# Reading an antibody interface with a UPF0033 protein

Our target was a UPF0033 domain-containing protein from Shewanellaceae: MIIIDLTAYSCPYPLVQTKLNLKQLAVGDKMQLLLSDPGSRQDVPAYLKKTAYPFEIIDDNAQLLSIIVSVI

We began with this antibody Fv, numbered sequentially along each chain: VH: QVQLQQSGAELAKPGASVNLSCKASGYNFAIHYLHWVKQRPGQGLEWIGYILADVDLTSYNQQFKDKATLTADKSSSTAYMQLSRLTYEDSSVYYCAREGSEDRYGIQGMDVWGTGTTVTVSS VL: DVLMTQIPLSLPVSLGDQASISCRSSQNLLDSNGNTYLEWYLQKPGQSPKLLIYKASNRFSGVPDRFSGSGSGTDFTLKISRVEAEDLGVYYCFQPFQTPYTFGSGTKLEIK

Structure prediction before any mutation:
Amino acid sequence: MIIIDLTAYSCPYPLVQTKLNLKQLAVGDKMQLLLSDPGSRQDVPAYLKKTAYPFEIIDDNAQLLSIIVSVI
Amino acid sequence: QVQLQQSGAELAKPGASVNLSCKASGYNFAIHYLHWVKQRPGQGLEWIGYILADVDLTSYNQQFKDKATLTADKSSSTAYMQLSRLTYEDSSVYYCAREGSEDRYGIQGMDVWGTGTTVTVSS
Amino acid sequence: DVLMTQIPLSLPVSLGDQASISCRSSQNLLDSNGNTYLEWYLQKPGQSPKLLIYKASNRFSGVPDRFSGSGSGTDFTLKISRVEAEDLGVYYCFQPFQTPYTFGSGTKLEIK
Repeated sequence: MIIIDLTAYSCPYPLVQTKLNLKQLAVGDKMQLLLSDPGSRQDVPAYLKKTAYPFEIIDDNAQLLSIIVSVI
Repeated sequence: QVQLQQSGAELAKPGASVNLSCKASGYNFAIHYLHWVKQRPGQGLEWIGYILADVDLTSYNQQFKDKATLTADKSSSTAYMQLSRLTYEDSSVYYCAREGSEDRYGIQGMDVWGTGTTVTVSS
Repeated sequence: DVLMTQIPLSLPVSLGDQASISCRSSQNLLDSNGNTYLEWYLQKPGQSPKLLIYKASNRFSGVPDRFSGSGSGTDFTLKISRVEAEDLGVYYCFQPFQTPYTFGSGTKLEIK
């Protein structure tokens, strides 16, 4: 499982990277995303819901949002 | 050079709909947020929402969620806002604005604005 | 929603004066990376708004150095060190921190 640390970046970069990585991973793969930017913390989950990618929130605190996304 | 070209003035009757356009040039349209902003005559600015065309993701001010519909066409680099069920309160100038983001580290604000589209709702 | 309060609503000045415009947010605009999500815009009569300041204190490219932004947390200030005639218009603060994004009510800079 790959870990993609996007905590240093601001929207829209983390969202665009999420899309690109999902397209490059194989069905059955998982990736972990680390997000800090308020826009990205809102928009990345919104995108995943819109596109029906399953994801699980691992950690959600003042410093970051950590989620695991499954490629289906 | 970066430009946003907005469609011409609209005159409409109450209850109608209008479609406003905002054509982008000089930058990668799909990967920049594009905002829409309302300004009533002699009044301040109200944020309507944004669209990110690359992923077809929208966010709306709740006050406009039943009024405005944001779409984009990546192939023509054009953003659209449909205003529905027009009332006299919708008479305003509507701006589109690009959010600047030249790298992965920074939002630079709404750095390029269209010239605005005036919508007049009159019986 | 984040409420943005601007003071004053109208600011008459003479050319060459220093001007100071205040903006207060109803909540902290600072993220965990130390970025403060506060912007300043100027709308000159008959024109679209133009970006002056982003991230509270960064001048946008091409903005004269007589404009400076300061503040953190919830209290922000835009200063114009020597007002020129071209500075006439309405100044707005704006928070792109939490949706819905919100503008302040505006401060009209009037030259006497």

Let's walk around the site. The heavy chain's CDR-H1 and CDR-H2 covered a hydrophobic patch of target Pro12, Leu15 and Tyr47, bordered by charged Lys19, Asp43 and Lys50. CDR-H3 lay against target Tyr9 and Tyr13, while the light chain reached target Thr7, Pro38, Gln42 and Gln63.

Every structure and outcome here was computed, with nothing measured in a lab. Each step mutated the best design so far, which I'll call the parent.

## Step 1. Heavy 55, light 99

At a quick look, heavy Val55 to Thr with light Thr99 to Leu seemed to hurt predicted binding. The valine had nestled against target Leu15, Lys19 and Tyr47, and light Thr99 had hydrogen-bonded to target Gln42. The variant could not be placed reliably, but adding a hydroxyl to a greasy spot and removing one from a polar spot were both plausible costs.

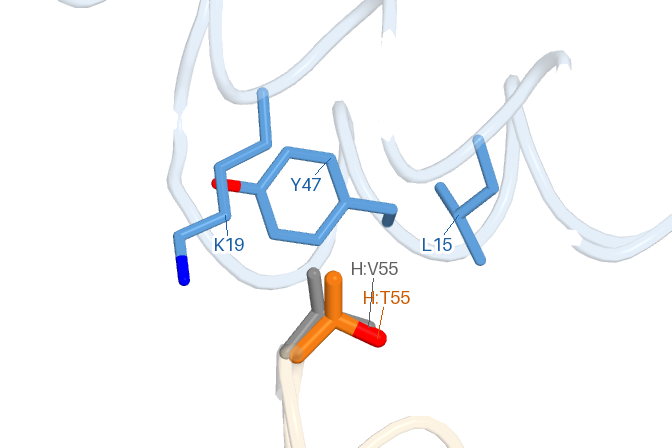
Heavy Val55 to Thr, overlaid on the parent's pose, with the old side chain gray, the new one orange and target Leu15, Lys19 and Tyr47 blue. These views use one predicted model apiece and draw its polar contacts as dashes; some don't hold up in repeat predictions, and the text doesn't count them.

## Step 2. Heavy 104 and 107

For the variant with heavy Arg104 to Gly and Ile107 to Phe, predicted affinity declined. The arginine had rested on target Tyr9 and Tyr13, the isoleucine on Cys11. No trustworthy pose emerged, though glycine had no side chain to offer those rings.

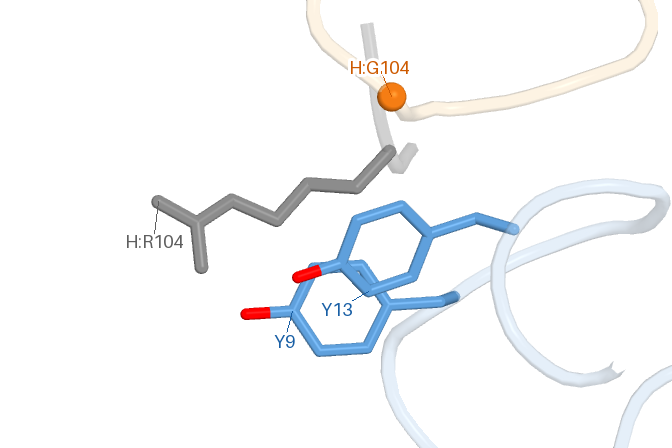
Heavy Arg104 to Gly beside target Tyr9 and Tyr13.

## Step 3. Light 33 and 96

With light Asn33 to Lys and Pro96 to Arg, modelled binding improved greatly, giving us a new parent. The lysine kept asparagine's hydrogen bond to the target Thr7 backbone. Light position 96, in CDR-L3, made no lasting target contact before or after, and light Ser32 lost its bond to target Ser36. So the contacts did not explain the gain.

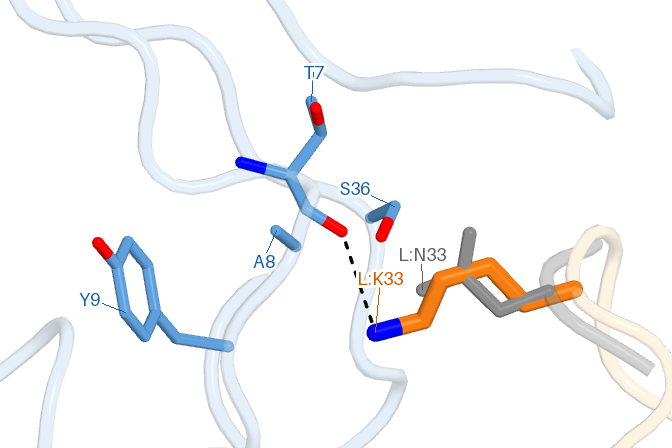
Light Asn33 to Lys beside target Thr7, Ala8, Tyr9 and Ser36.

## Step 4. Heavy 52 and 56, light 32 and 37

The predicted consequence of heavy Leu52 to Pro and Asp56 to Glu, with light Ser32 to Thr and Tyr37 to His, was much weaker binding. All had been engaged: leucine with target Pro12 and Leu15, aspartate with Lys50, serine with Gln63, and tyrosine with Asp37 and Pro38. Proline may have distorted CDR-H2, but the pose was too uncertain to tell.

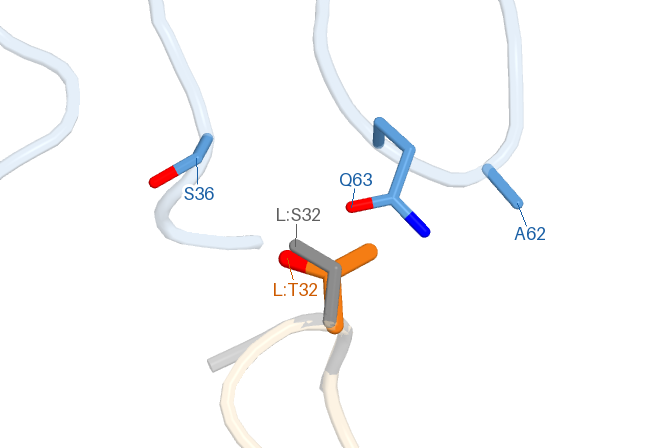
Light Ser32 to Thr, overlaid on the parent's pose, near target Ser36, Ala62 and Gln63.

## Step 5. Heavy 99, light 99

Carrying heavy Glu99 to Ile and light Thr99 to His, the modelled complex appeared far less stable than the parent. The glutamate had only grazed target Cys11, and isoleucine made no consistent contact. Histidine still leaned on target Gln42 but lacked threonine's hydrogen bond, which may have contributed.

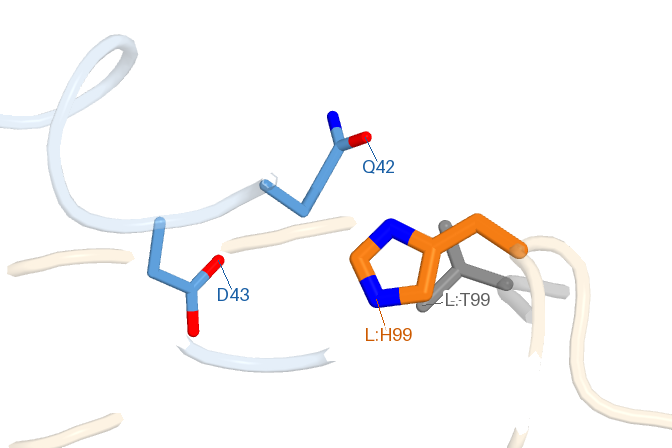
Light Thr99 to His beside target Gln42 and Asp43.

## Step 6. Heavy 104, light 31

On a quick pass, heavy Arg104 to Lys with light Asp31 to His seemed to hurt predicted binding badly. Besides packing, the arginine had hydrogen-bonded to target Tyr13 and the Ser10 backbone; the aspartate had sat against target Pro38. Lysine preserved the charge without the flat guanidinium that suits aromatic rings, though with no dependable pose that explanation remained a guess.

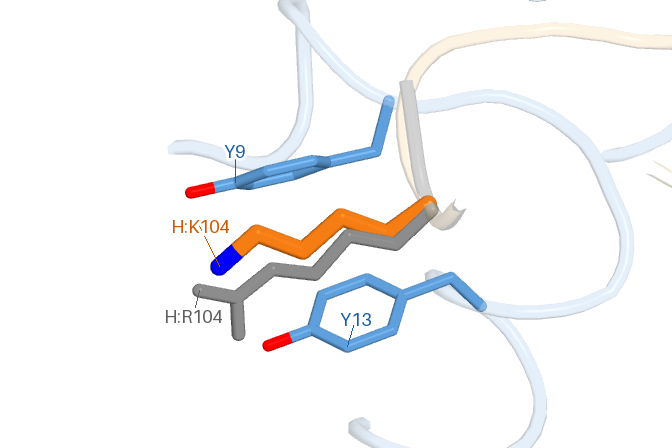
Heavy Arg104 to Lys beside target Tyr9 and Tyr13.

## Step 7. Heavy 105 to 107, light 32

For the variant with heavy Tyr105 to Leu, Gly106 to Leu and Ile107 to Ala, plus light Ser32 to Gln, computed affinity fell sharply. Heavy Leu105 still covered target Ala8 and Tyr9, while the backbone bond to target Ser10 shifted to heavy Ala107. Light Gln32 and Lys33 lacked the parent's bonds to the target backbone at Gln63 and Thr7, perhaps loosening CDR-L1.

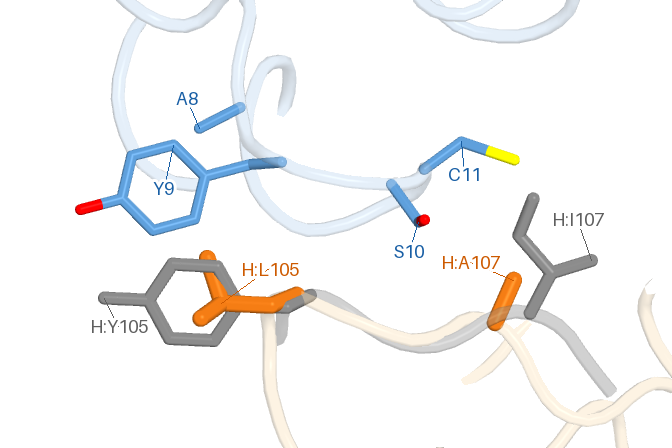
Heavy Tyr105 to Leu and Ile107 to Ala along target Ala8 through Cys11.

## Step 8. Heavy 33 and 54

With heavy Tyr33 to Lys and Asp54 to Glu, predicted binding worsened. Glutamate preserved the salt bridge to target Lys19. The new lysine formed one with target Asp43, but gave up tyrosine's packing against target Pro12 and Asp43. A charge pair may have been poor compensation for that ring.

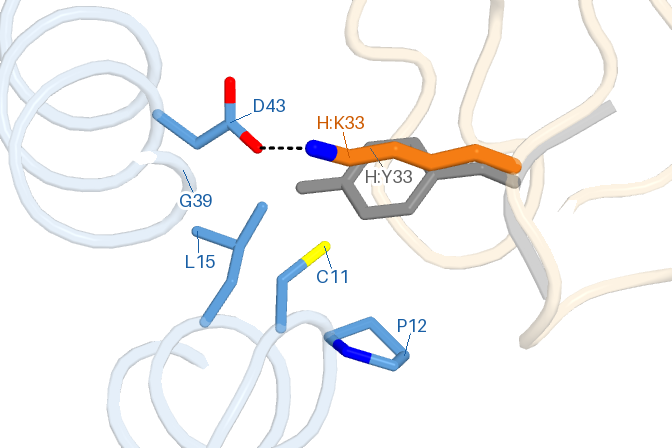
Heavy Tyr33 to Lys among target Cys11, Pro12 and Asp43.

## Step 9. Heavy 31, 56 and 104, light 99

Heavy Ile31 to Thr, Asp56 to Glu and Arg104 to Ile, with light Thr99 to Lys, resulted in weaker computed binding. Heavy Thr31 stayed peripheral, heavy Glu56 lost the salt bridge to target Lys50, and heavy Ile104 kept the packing but not the hydrogen bond to target Tyr13. Light Lys99 traded a hydrogen bond with target Gln42 for a salt bridge with Asp43, apparently too little to offset the losses.

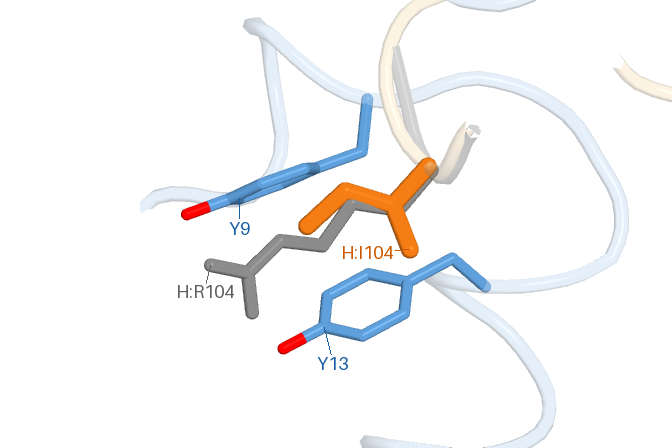
Heavy Arg104 to Ile beside target Tyr9 and Tyr13.

## Step 10. Heavy 50 and 55

Carrying heavy Tyr50 to Leu and Val55 to Tyr, the predicted complex looked far less stable than the parent. Its geometry was unresolved. Still, leucine could not supply the old tyrosine's hydrogen bonds to target Gln42 and Asp43, and the new ring may have crowded valine's niche by target Leu15, Lys19 and Tyr47.

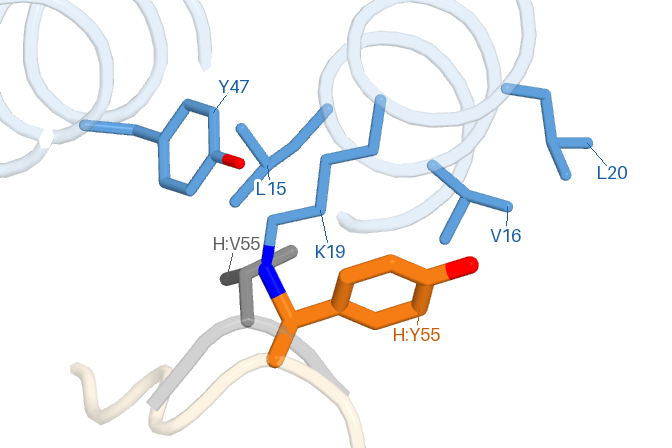
Heavy Val55 to Tyr among target Leu15, Lys19 and Tyr47.

## Step 11. Heavy 54, 104, 105 and 107

At a glance, heavy Asp54 to Leu, Arg104 to Phe, Tyr105 to Arg and Ile107 to Gly seemed to damage predicted binding severely. Leucine reached target Val16 but forfeited the Lys19 salt bridge. Phenylalanine kept only packing on target Tyr13, the new arginine let go of target Ala8, and glycine remained marginal. I suspect CDR-H3's reduced coverage mattered.

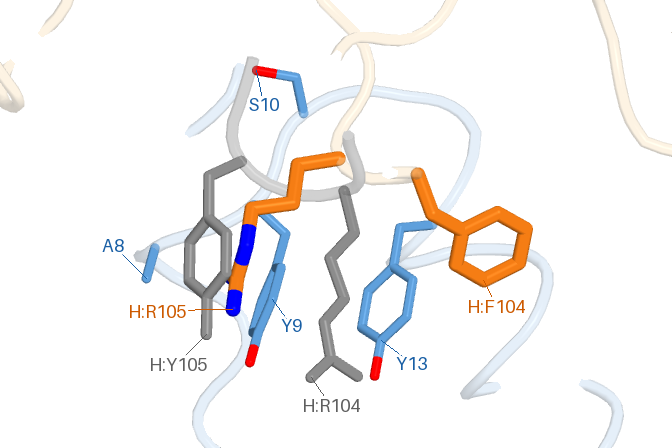
Heavy Tyr105 to Arg and Arg104 to Phe beside target Ala8, Tyr9, Ser10 and Tyr13.

## Step 12. Heavy 59, light 32

For the variant with heavy Ser59 to Leu and light Ser32 to Arg, expected affinity dropped steeply. The heavy serine had brushed target Gln42, and the light serine had bonded to the target Gln63 backbone. Larger side chains may not have fitted, though there was no convincing pose to check.

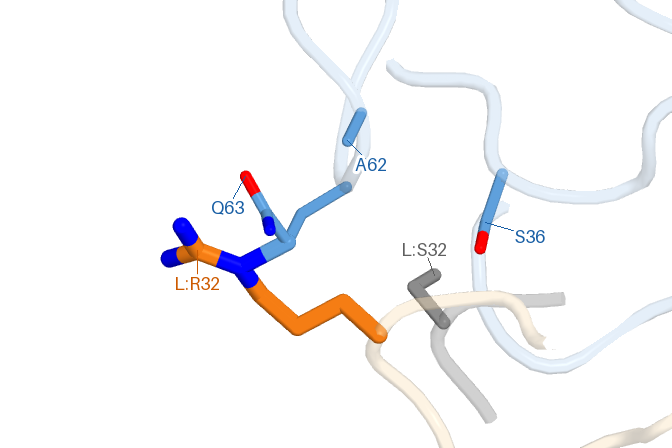
Light Ser32 to Arg near target Ser36, Ala62 and Gln63.

## Step 13. Heavy 31, 54, 107 and 110

With heavy Ile31 to Leu, Asp54 to Glu, Ile107 to Thr and Met110 to Leu, modelled binding improved, and this became the parent. Glutamate retained the salt bridge and backbone bond to target Lys19. Heavy Leu31 and Thr107 only skimmed the target, Leu110 stayed clear, and heavy Arg104 lost its hydrogen bond to target Tyr13. The contacts offered no clear reason for the gain. Notice, though, that tolerating heavy Glu54 here cast suspicion on the lysine in step 8.

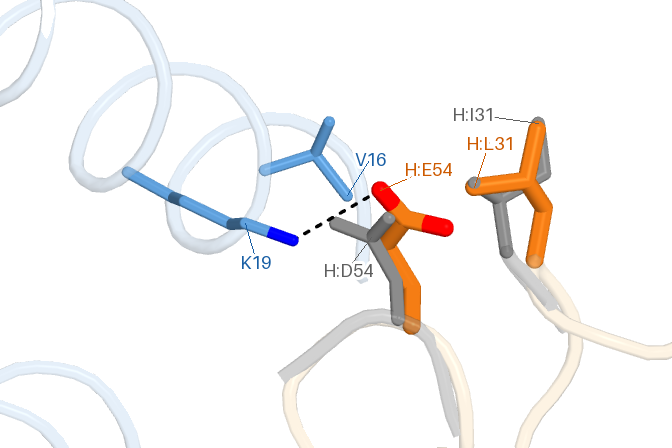
Heavy Asp54 to Glu and Ile31 to Leu near target Val16 and Lys19.

## Step 14. Heavy 54, 105 and 107, light 33

The computed consequence of heavy Glu54 to Asp, Tyr105 to Trp and Thr107 to Ser, with light Lys33 to Phe, was greatly weakened binding. Aspartate kept the target Lys19 salt bridge, and serine hardly engaged. Tryptophan left target Ala8, Tyr9 and Ser10 for Pro12 and Tyr13. Phenylalanine met target Ser36 without lysine's bonds to the Thr7 and Ala8 backbone. Together, the aromatics probably loosened the hold on that target loop.

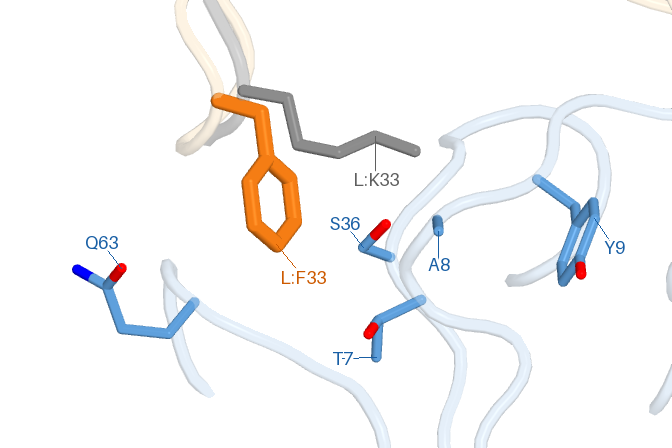
Light Lys33 to Phe near target Thr7, Ala8 and Ser36.

## Step 15. Heavy 57 and 106

Carrying heavy Leu57 to Phe and Gly106 to Thr, the modelled complex appeared more stable than the parent, and both mutations were kept. Leucine had touched target Asp43 and Ala46; phenylalanine also reached Leu15 and Tyr47. Threonine, like glycine, merely brushed target Ser10. Heavy Leu31 and Glu54 settled onto target Val16, while the salt bridge to target Lys19 and hydrogen bonds to target Ala8 and Asp37 disappeared. Broader hydrophobic packing plausibly outweighed those losses, although neither mutation was tested alone.

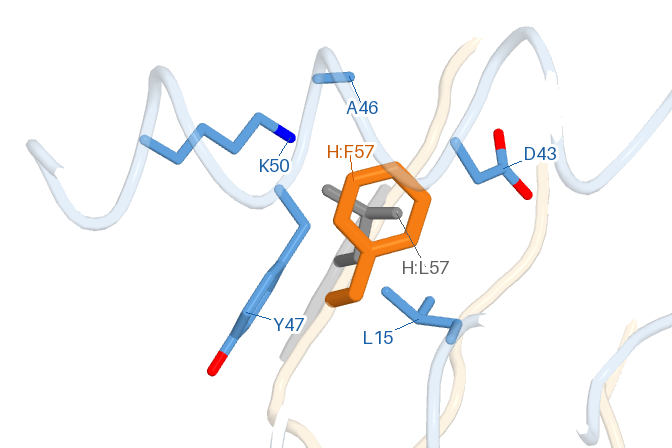
Heavy Leu57 to Phe among target Leu15, Asp43, Ala46 and Tyr47.

## What this target wants

Step 15 gave the best design, predicted to bind far better than the start: VH: QVQLQQSGAELAKPGASVNLSCKASGYNFALHYLHWVKQRPGQGLEWIGYILAEVDFTSYNQQFKDKATLTADKSSSTAYMQLSRLTYEDSSVYYCAREGSEDRYTTQGLDVWGTGTTVTVSS VL: DVLMTQIPLSLPVSLGDQASISCRSSQNLLDSKGNTYLEWYLQKPGQSPKLLIYKASNRFSGVPDRFSGSGSGTDFTLKISRVEAEDLGVYYCFQRFQTPYTFGSGTKLEIK

It carried light Lys33 and Arg96, with heavy Leu31, Glu54, Phe57, Thr106, Thr107 and Leu110.

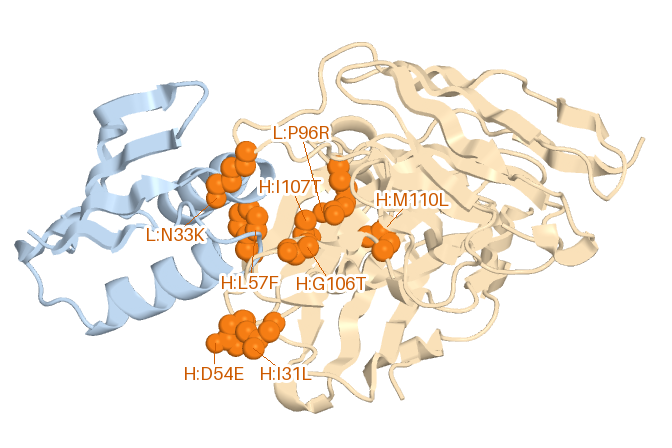
The whole final complex, with the target pale blue, the binder pale orange and side chains that differ from the start as orange spheres.

Because mutations always came in groups, take these lessons as inferences. On the heavy chain, the predictions favored hydrophobic Leu52, Val55 and Phe57 around target Leu15, tyrosines at 33 and 50 bonding to target Asp43, and Arg104 and Tyr105 against target Tyr9. On the light chain, they favored a small Ser32 near target Gln63, Lys33 bonding to the target backbone, accompanied by Arg96, and Thr99 bonding to target Gln42.

They disfavored variants that enlarged light 32, made heavy 55 polar or bulky, replaced heavy Arg104 or Tyr105, or exchanged established contacts for a salt bridge to target Asp43.